# Mutating a minibinder against a PD(D/E)XK endonuclease domain

The target was a PD(D/E)XK endonuclease domain-containing protein from the Parcubacteria group.

Target sequence: MKKPNRNNIGNAGEYYVAHILSSRNYITTITLGRAEKYDILAVAPNKKTIKIQVKTLFDKGWAFRMTKKDEKGGGKNFFYVFVRLNKLEKEPEYWVFPSLLVNKIIREIHKKYSGSRNKSGKKPKKTDIRAFVVRDHRLYPKKWGYVCSKKYYKNYSIF

Starting binder sequence: MYGVDLSKEEEKQLNRVVEENYDEVKEDGQVEVEVNLESGKFLVVLIAVDEDGDVIPQITDVEN

Nothing was measured at the bench: all structures and effects on binding were model predictions.

## L46I

Binder L46, on strand 2, rested against target A63 and A131. With isoleucine in its place, the mutant ranked far lower than the parent sequence and could not be placed reliably on the target. Both residues are hydrophobic and equal in size, so shape was the likely cause: isoleucine branches closer to the backbone.

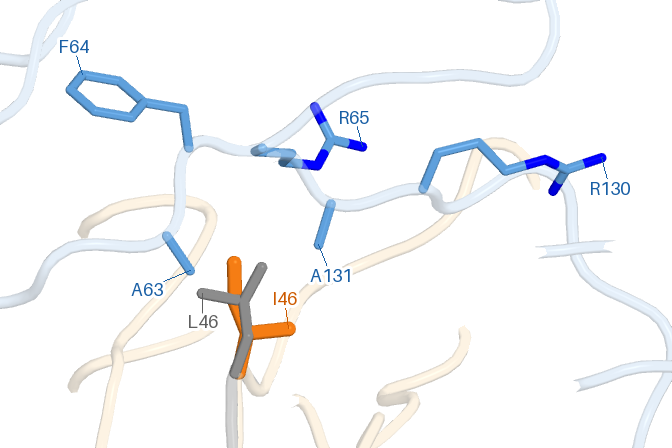
L46I near target A63, R65 and A131, with the old side chain gray, the new one orange and target residues blue. In every panel, a dashed line is a polar contact in that particular model; some don't hold up in repeat predictions, and the text doesn't count them.

## E63Q

Binder E63, on strand 3, only grazed target R138. Its mutation to glutamine left the ranking about the same. Q63 was just as peripheral, suggesting that the negative charge had contributed little in this pose.

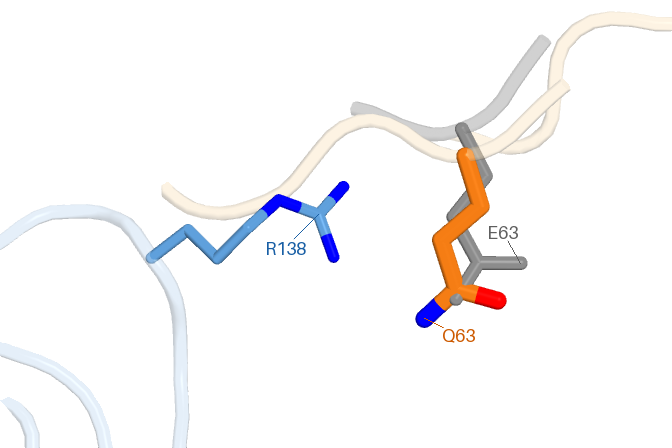
E63Q beside target R138.

## Y2L, D5N and I56V

In the binder's N-terminal loop, Y2 brushed target Y113, and D5 brushed R117 and K119. On strand 3, I56 lay against target K125, T127 and I129. The predicted effect of Y2L, D5N and I56V together was neutral.

L2 settled against target I109 and Y113, and N5 against K119, but the smaller V56 kept only T127. Binder V62 also lost target L139, and binder K41 approached the like-charged target K119. Gains and losses may have cancelled.

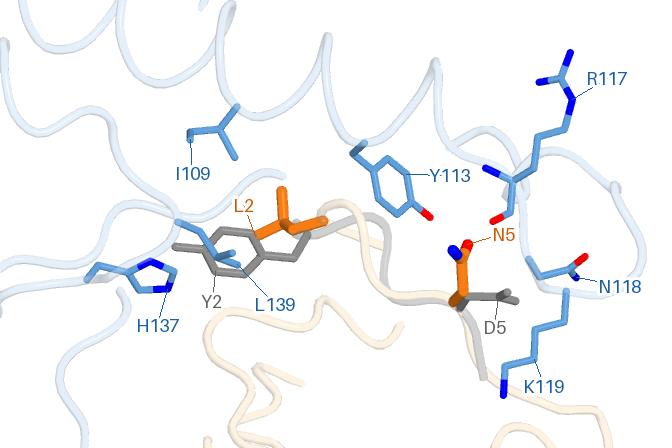
Y2L and D5N, with target residues including I109, Y113, R117 and K119.

## D50A

Binder D50, on strand 2, touched target I129 and sat near another acid, target D128. Alanine here left the modelled interaction essentially unchanged. A50 still reached I129, and binder M1 gained contact with target Y113. Repulsion between the acids was apparently no great burden.

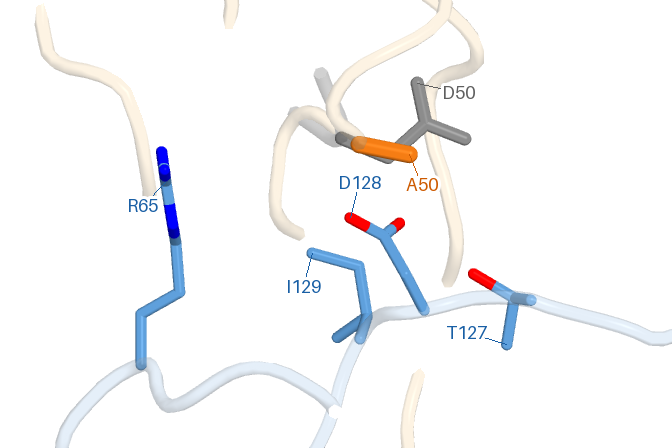
D50A among target R65, T127, D128 and I129.

## T60V

On strand 3, binder T60 leaned on target V133. Valine, which exchanges the hydroxyl for a methyl, ranked level with the parent sequence. V60 touched target A63 as well as V133, while binder K26 lost a backbone hydrogen bond to target R6. Either small, branched side chain seemed to fit.

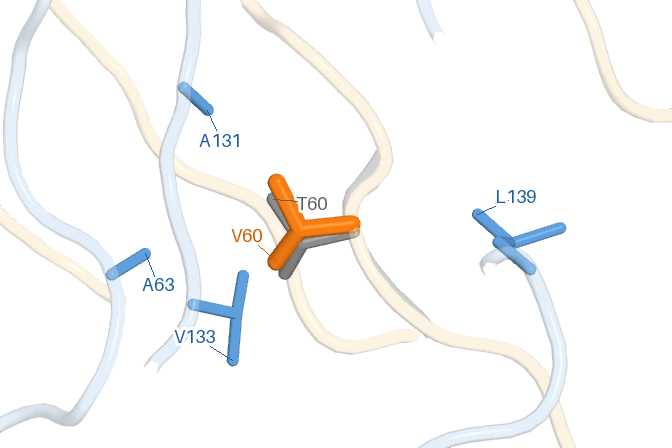
T60V with target A63, A131, V133 and L139.

## E32M

Binder E32, on strand 1, lay against target G61 and hydrogen-bonded to the backbone of W62 and A63. Mutation to methionine had a strongly negative predicted effect, and no dependable pose emerged. Methionine is a poor hydrogen-bond acceptor and probably could not replace the carboxylate's hold on that backbone.

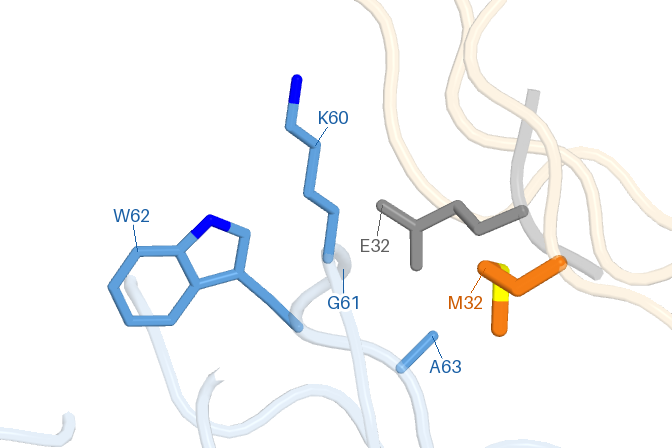
E32M beside target K60, G61, W62 and A63.

## D5Q

The binder's loop residue D5, at the fringe of target R117 and K119, became glutamine. The ranking hardly moved. Q5 only skimmed target R117 and N118, so the longer, neutral side chain appeared to find nothing firm to hold.

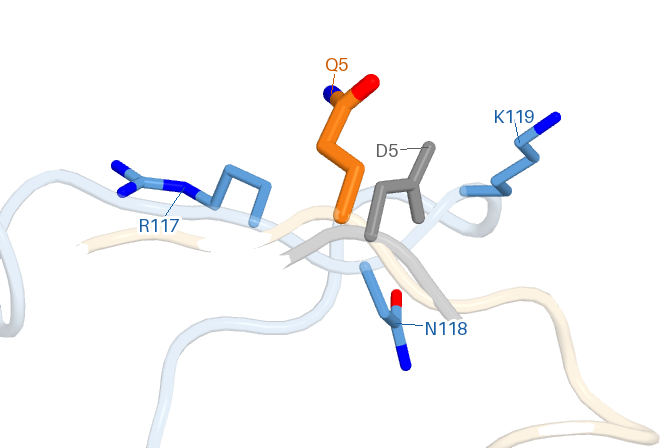
D5Q near target R117, N118 and K119.

## D5R

Arginine reversed the charge of binder D5, which had lightly touched the basic target residues R117 and K119. The predicted effect was neutral. R5 lay against target N118 and K119, while binder K41 came close to the positive charge of K119. Acidic, neutral and basic residues all fared alike, suggesting that charge mattered little at position 5.

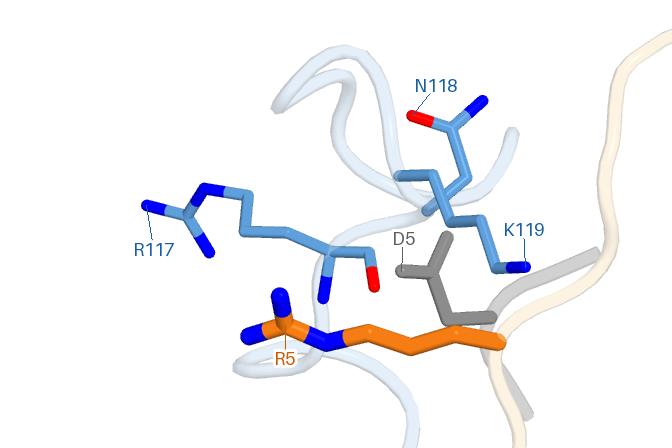
D5R near target R117, N118 and K119.

## D61N

Binder D61, on strand 3, contacted target H137. With its neutral counterpart asparagine, the modelled interaction got weaker, and the binder's placement became uncertain. The acid may have been attracted to nearby target R138, but there were no reliable new contacts to check this against.

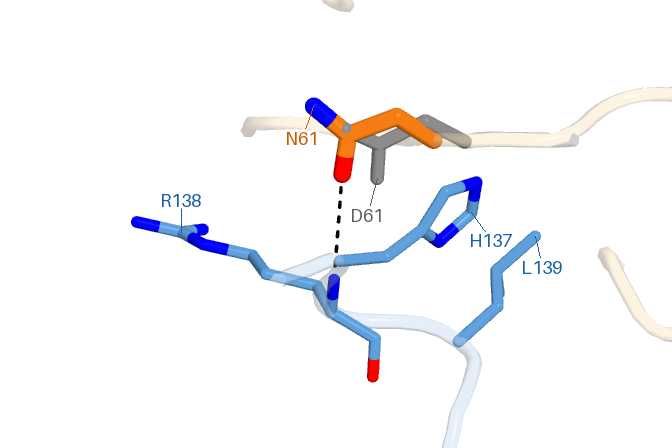
D61N with target H137, R138 and L139.

## Q58Y

Binder Q58, on strand 3, touched target I129 and was mutated to tyrosine. The mutant ranked higher and became the parent sequence.

Y58 hydrogen-bonded to target H110 and lay against Y113, I129, R130 and A131. Its ring probably filled the space between the target's helix and strand while presenting a hydroxyl to the histidine. Elsewhere, binder L6 gained a backbone hydrogen bond with target K119, while binder K26 and D28 lost theirs to target R6.

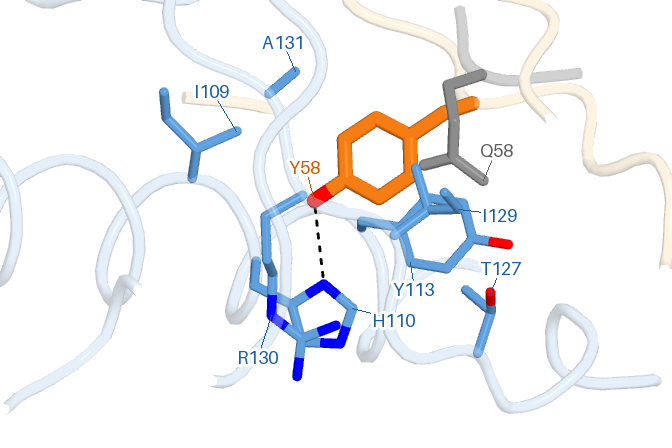
Q58Y amid target residues including H110, Y113, I129, R130 and A131.

## E32Y

Tyrosine replaced binder E32, the strand 1 acid that touched target G61 and bonded to the backbone of W62 and A63. The predicted effect was negative.

Y32 covered all three residues but lacked the hydrogen bonds. Binder E34 gained a salt bridge with target R135, while binder L6 and E11 lost their bonds to target K119 and N118. Together with E32M, this suggested that covering the site could not substitute for bonding to its backbone.

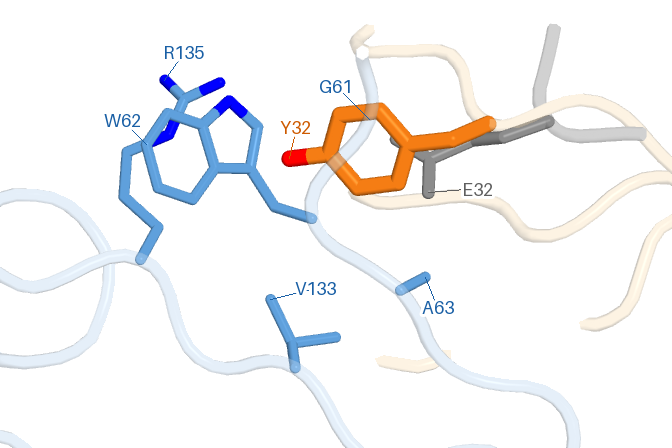
E32Y with target G61, W62, A63, V133 and R135.

## L6N, E27Q and D50K

In the parent sequence, loop residue L6 paired its backbone with target K119, and E27 on helix 1 grazed target R6. D50 hydrogen-bonded to target T127, touched I129 and lay near D128. Combining L6N, E27Q and D50K weakened the modelled interaction.

N6 lost the backbone pairing, Q27 stayed marginal, and K50 kept only I129, forming no salt bridge with D128. Binder E51 and D54 also lost their links to target D128 and K125. The missing polar contacts were a plausible cause, though no single mutation could be blamed.

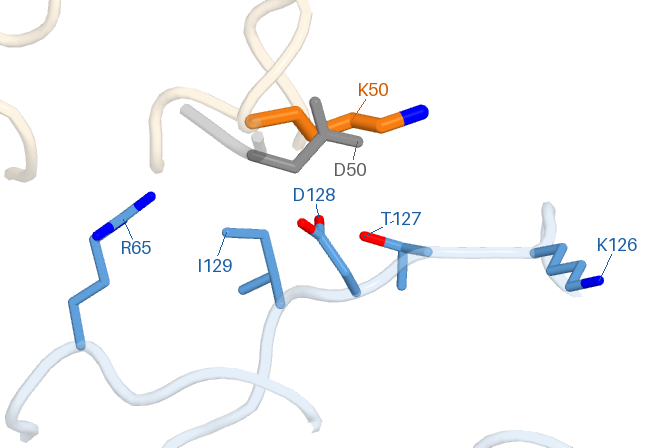
D50K among target R65, K126, T127, D128 and I129.

## D5E, L6V and I56V

Binder D5 and L6 hydrogen-bonded to the target backbone at R117 and K119, respectively, and I56 rested on target T127 and I129. With D5E, L6V and I56V, the mutant ranked about even with the parent sequence.

E5 and V6 made only glancing contact with the target loop, V56 kept just T127, and binder D50 lost its bond to T127. The contacts did not explain why these losses cost so little.

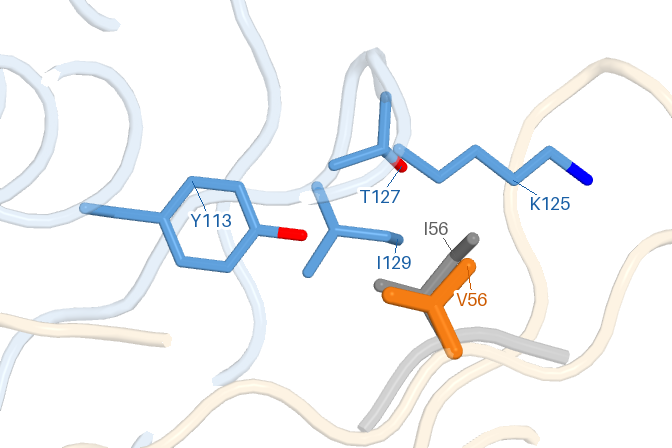
I56V near target Y113, K125, T127 and I129.

## E63Q with Y58 present

In the parent sequence carrying Y58, binder E63 formed a salt bridge with target R138. Mutation to glutamine made no appreciable difference to the modelled interaction. Q63 scarcely reached R138, so this bridge near the binder's C-terminus seemed dispensable, as exposed ion pairs often are.

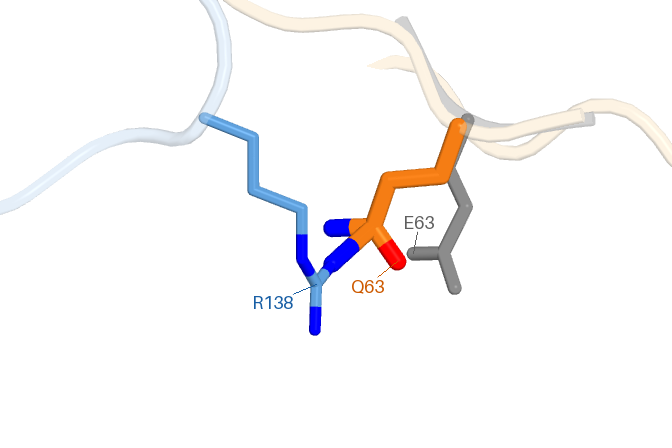
E63Q next to target R138.

## I56F

Binder I56, lying against target T127 and I129 from strand 3, became phenylalanine. The modelled interaction got stronger, and F56 joined Y58 in the parent sequence.

The ring contacted target K125 and T127. Binder M1 gained a backbone pairing with K125, and Y58 reached T127, although binder L6 and E11 lost their bonds to target K119 and N118. A broad aromatic face may have supported the target loop better than isoleucine or valine.

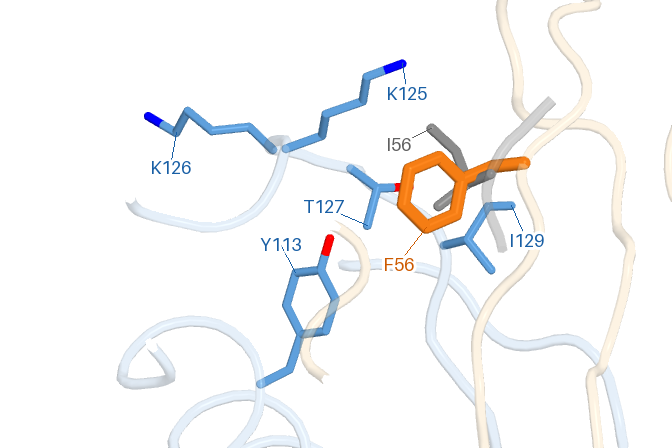
I56F with target Y113, K125, K126, T127 and I129.

## Y58Q, T60N and D61A

These mutations all fell on binder strand 3. Y58 had bonded to target H110 and contacted T127, I129, R130 and A131. T60 had touched target V133 and made a backbone hydrogen bond to H137, while D61 had held target R138 through a salt bridge and a bond to its backbone.

The mutant ranked far lower, with no trustworthy pose. Losing the tyrosine and the acid was a likely cause, consistent with Q58Y and D61N, but each mutation's share remained unknown.

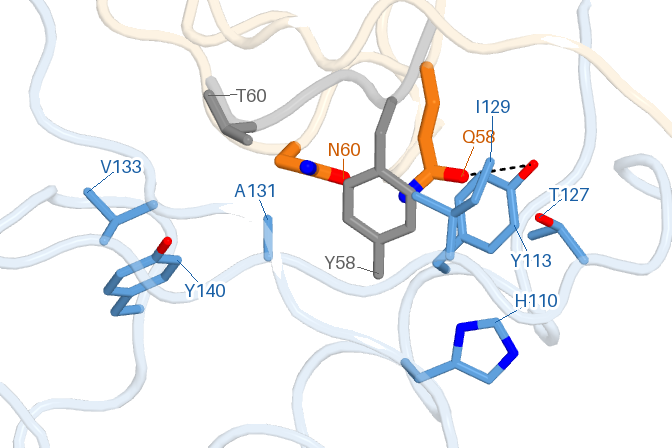
Y58Q and T60N, with target residues including H110, Y113, I129 and V133.

## V4M, K8E and D50E

Binder V4, in the N-terminal loop, brushed target S116. K8 on helix 1 had no lasting target contact, and D50 on strand 2 touched target I129. The predicted effect of V4M, K8E and D50E was positive, and all three entered the parent sequence.

M4 lay against target Y113, and its backbone bonded to S116 and R117. E8 still had no steady partner. E50 hydrogen-bonded to target T127 and the backbone of D128, despite the neighbouring negative charge. Binder D5, L6 and E11 also gained bonds to target R117, K119 and N118, respectively. The longer side chains at positions 4 and 50 may both have helped, but this mutant could not separate them.

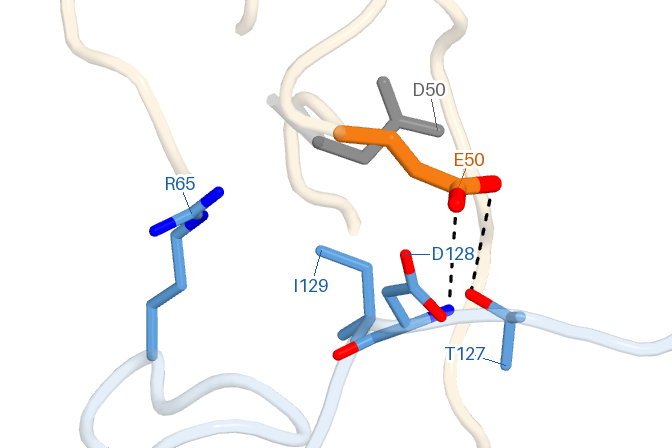
D50E among target R65, T127, D128 and I129.

## L6S, L46V and Y58E

Binder L6 paired with the backbone of target K119, and L46 rested on target A63, R65 and A131. Y58 bonded to target H110 within a site that included Y113 and I129. With L6S, L46V and Y58E, the modelled interaction got much weaker.

No reliable complex was predicted. Valine introduced the same early branching as L46I, and glutamate put a charge where a ring had fitted. Either could have been costly, and a contribution from L6S could not be excluded.

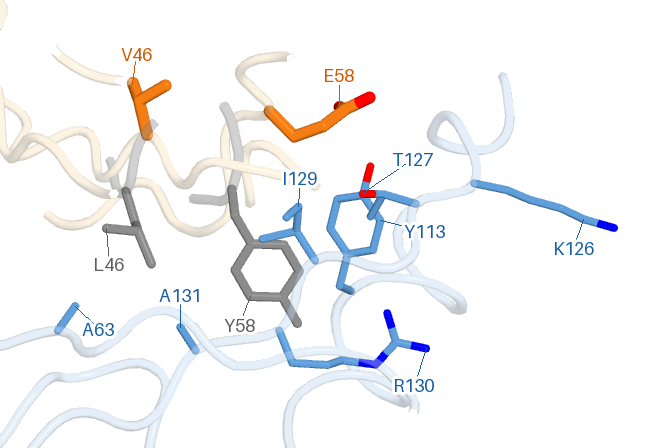
Y58E and L46V laid onto the parent sequence's pose, with target residues including A63, Y113, I129 and A131.

## E50D

Binder E50 contacted target T127 and I129 and hydrogen-bonded to T127 and the backbone of D128. Aspartate shortened it by one methylene without altering its charge. The predicted effect was strongly negative, and E50 was retained.

D50 kept only I129, and binder M1 lost its contacts with target K122 and K125. This reversal isolated the value of glutamate in this background, probably a matter of reach. It also fitted the neutral D50A result, since aspartate had offered no such bonds to lose in the starting design.

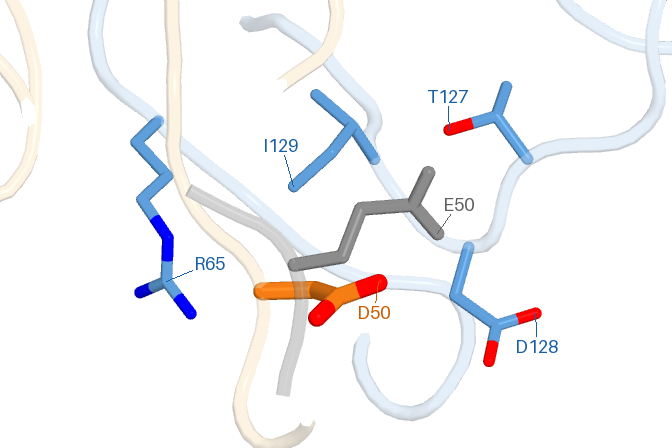
E50D beside target R65, T127, D128 and I129.

## The design with V4M, K8E, D50E, I56F and Q58Y

The best design carried these five mutations. It ranked far higher than the starting binder, and its interface was predicted with confidence.

Final binder sequence: MYGMDLSEEEEKQLNRVVEENYDEVKEDGQVEVEVNLESGKFLVVLIAVEEDGDVFPYITDVEN

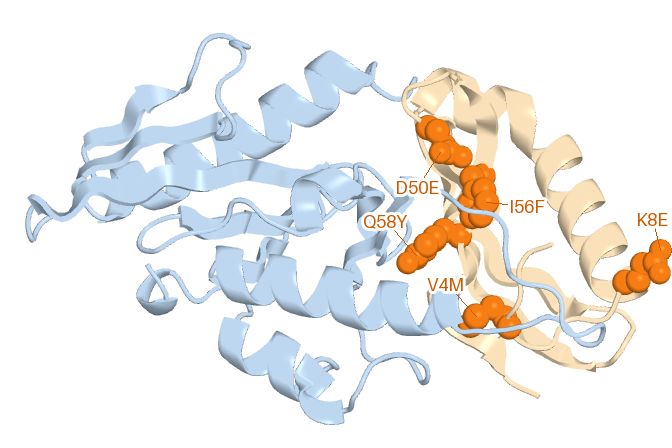
The whole final complex, with the target pale blue, the binder pale orange and side chains that differ from the start as orange spheres.

## What the predictions favored

The predictions favored aromatic residues on binder strand 3: tyrosine at 58, bonding to target H110 and lying between Y113 and I129, and phenylalanine at 56, against target K125 and T127. They also favored glutamates able to reach the target backbone, with E32 at W62 and A63, and E50 at D128. Leucine suited position 46, over target A63 and A131, while threonine or valine served at 60. The binder's N-terminal loop bonded to the target through its backbone, which may explain the tolerance at position 5. M4 added contact with target Y113 but was never tested alone.

The changes to avoid were a β-branched residue at 46, methionine or tyrosine at 32, a shorter acid at 50, and loss of the ring at 58 or the acid at 61. Charge alone was a poor guide: the E63 salt bridge was expendable, while E50 was favored beside another acid. Side-chain shape, reach and hydrogen bonding appeared to matter more.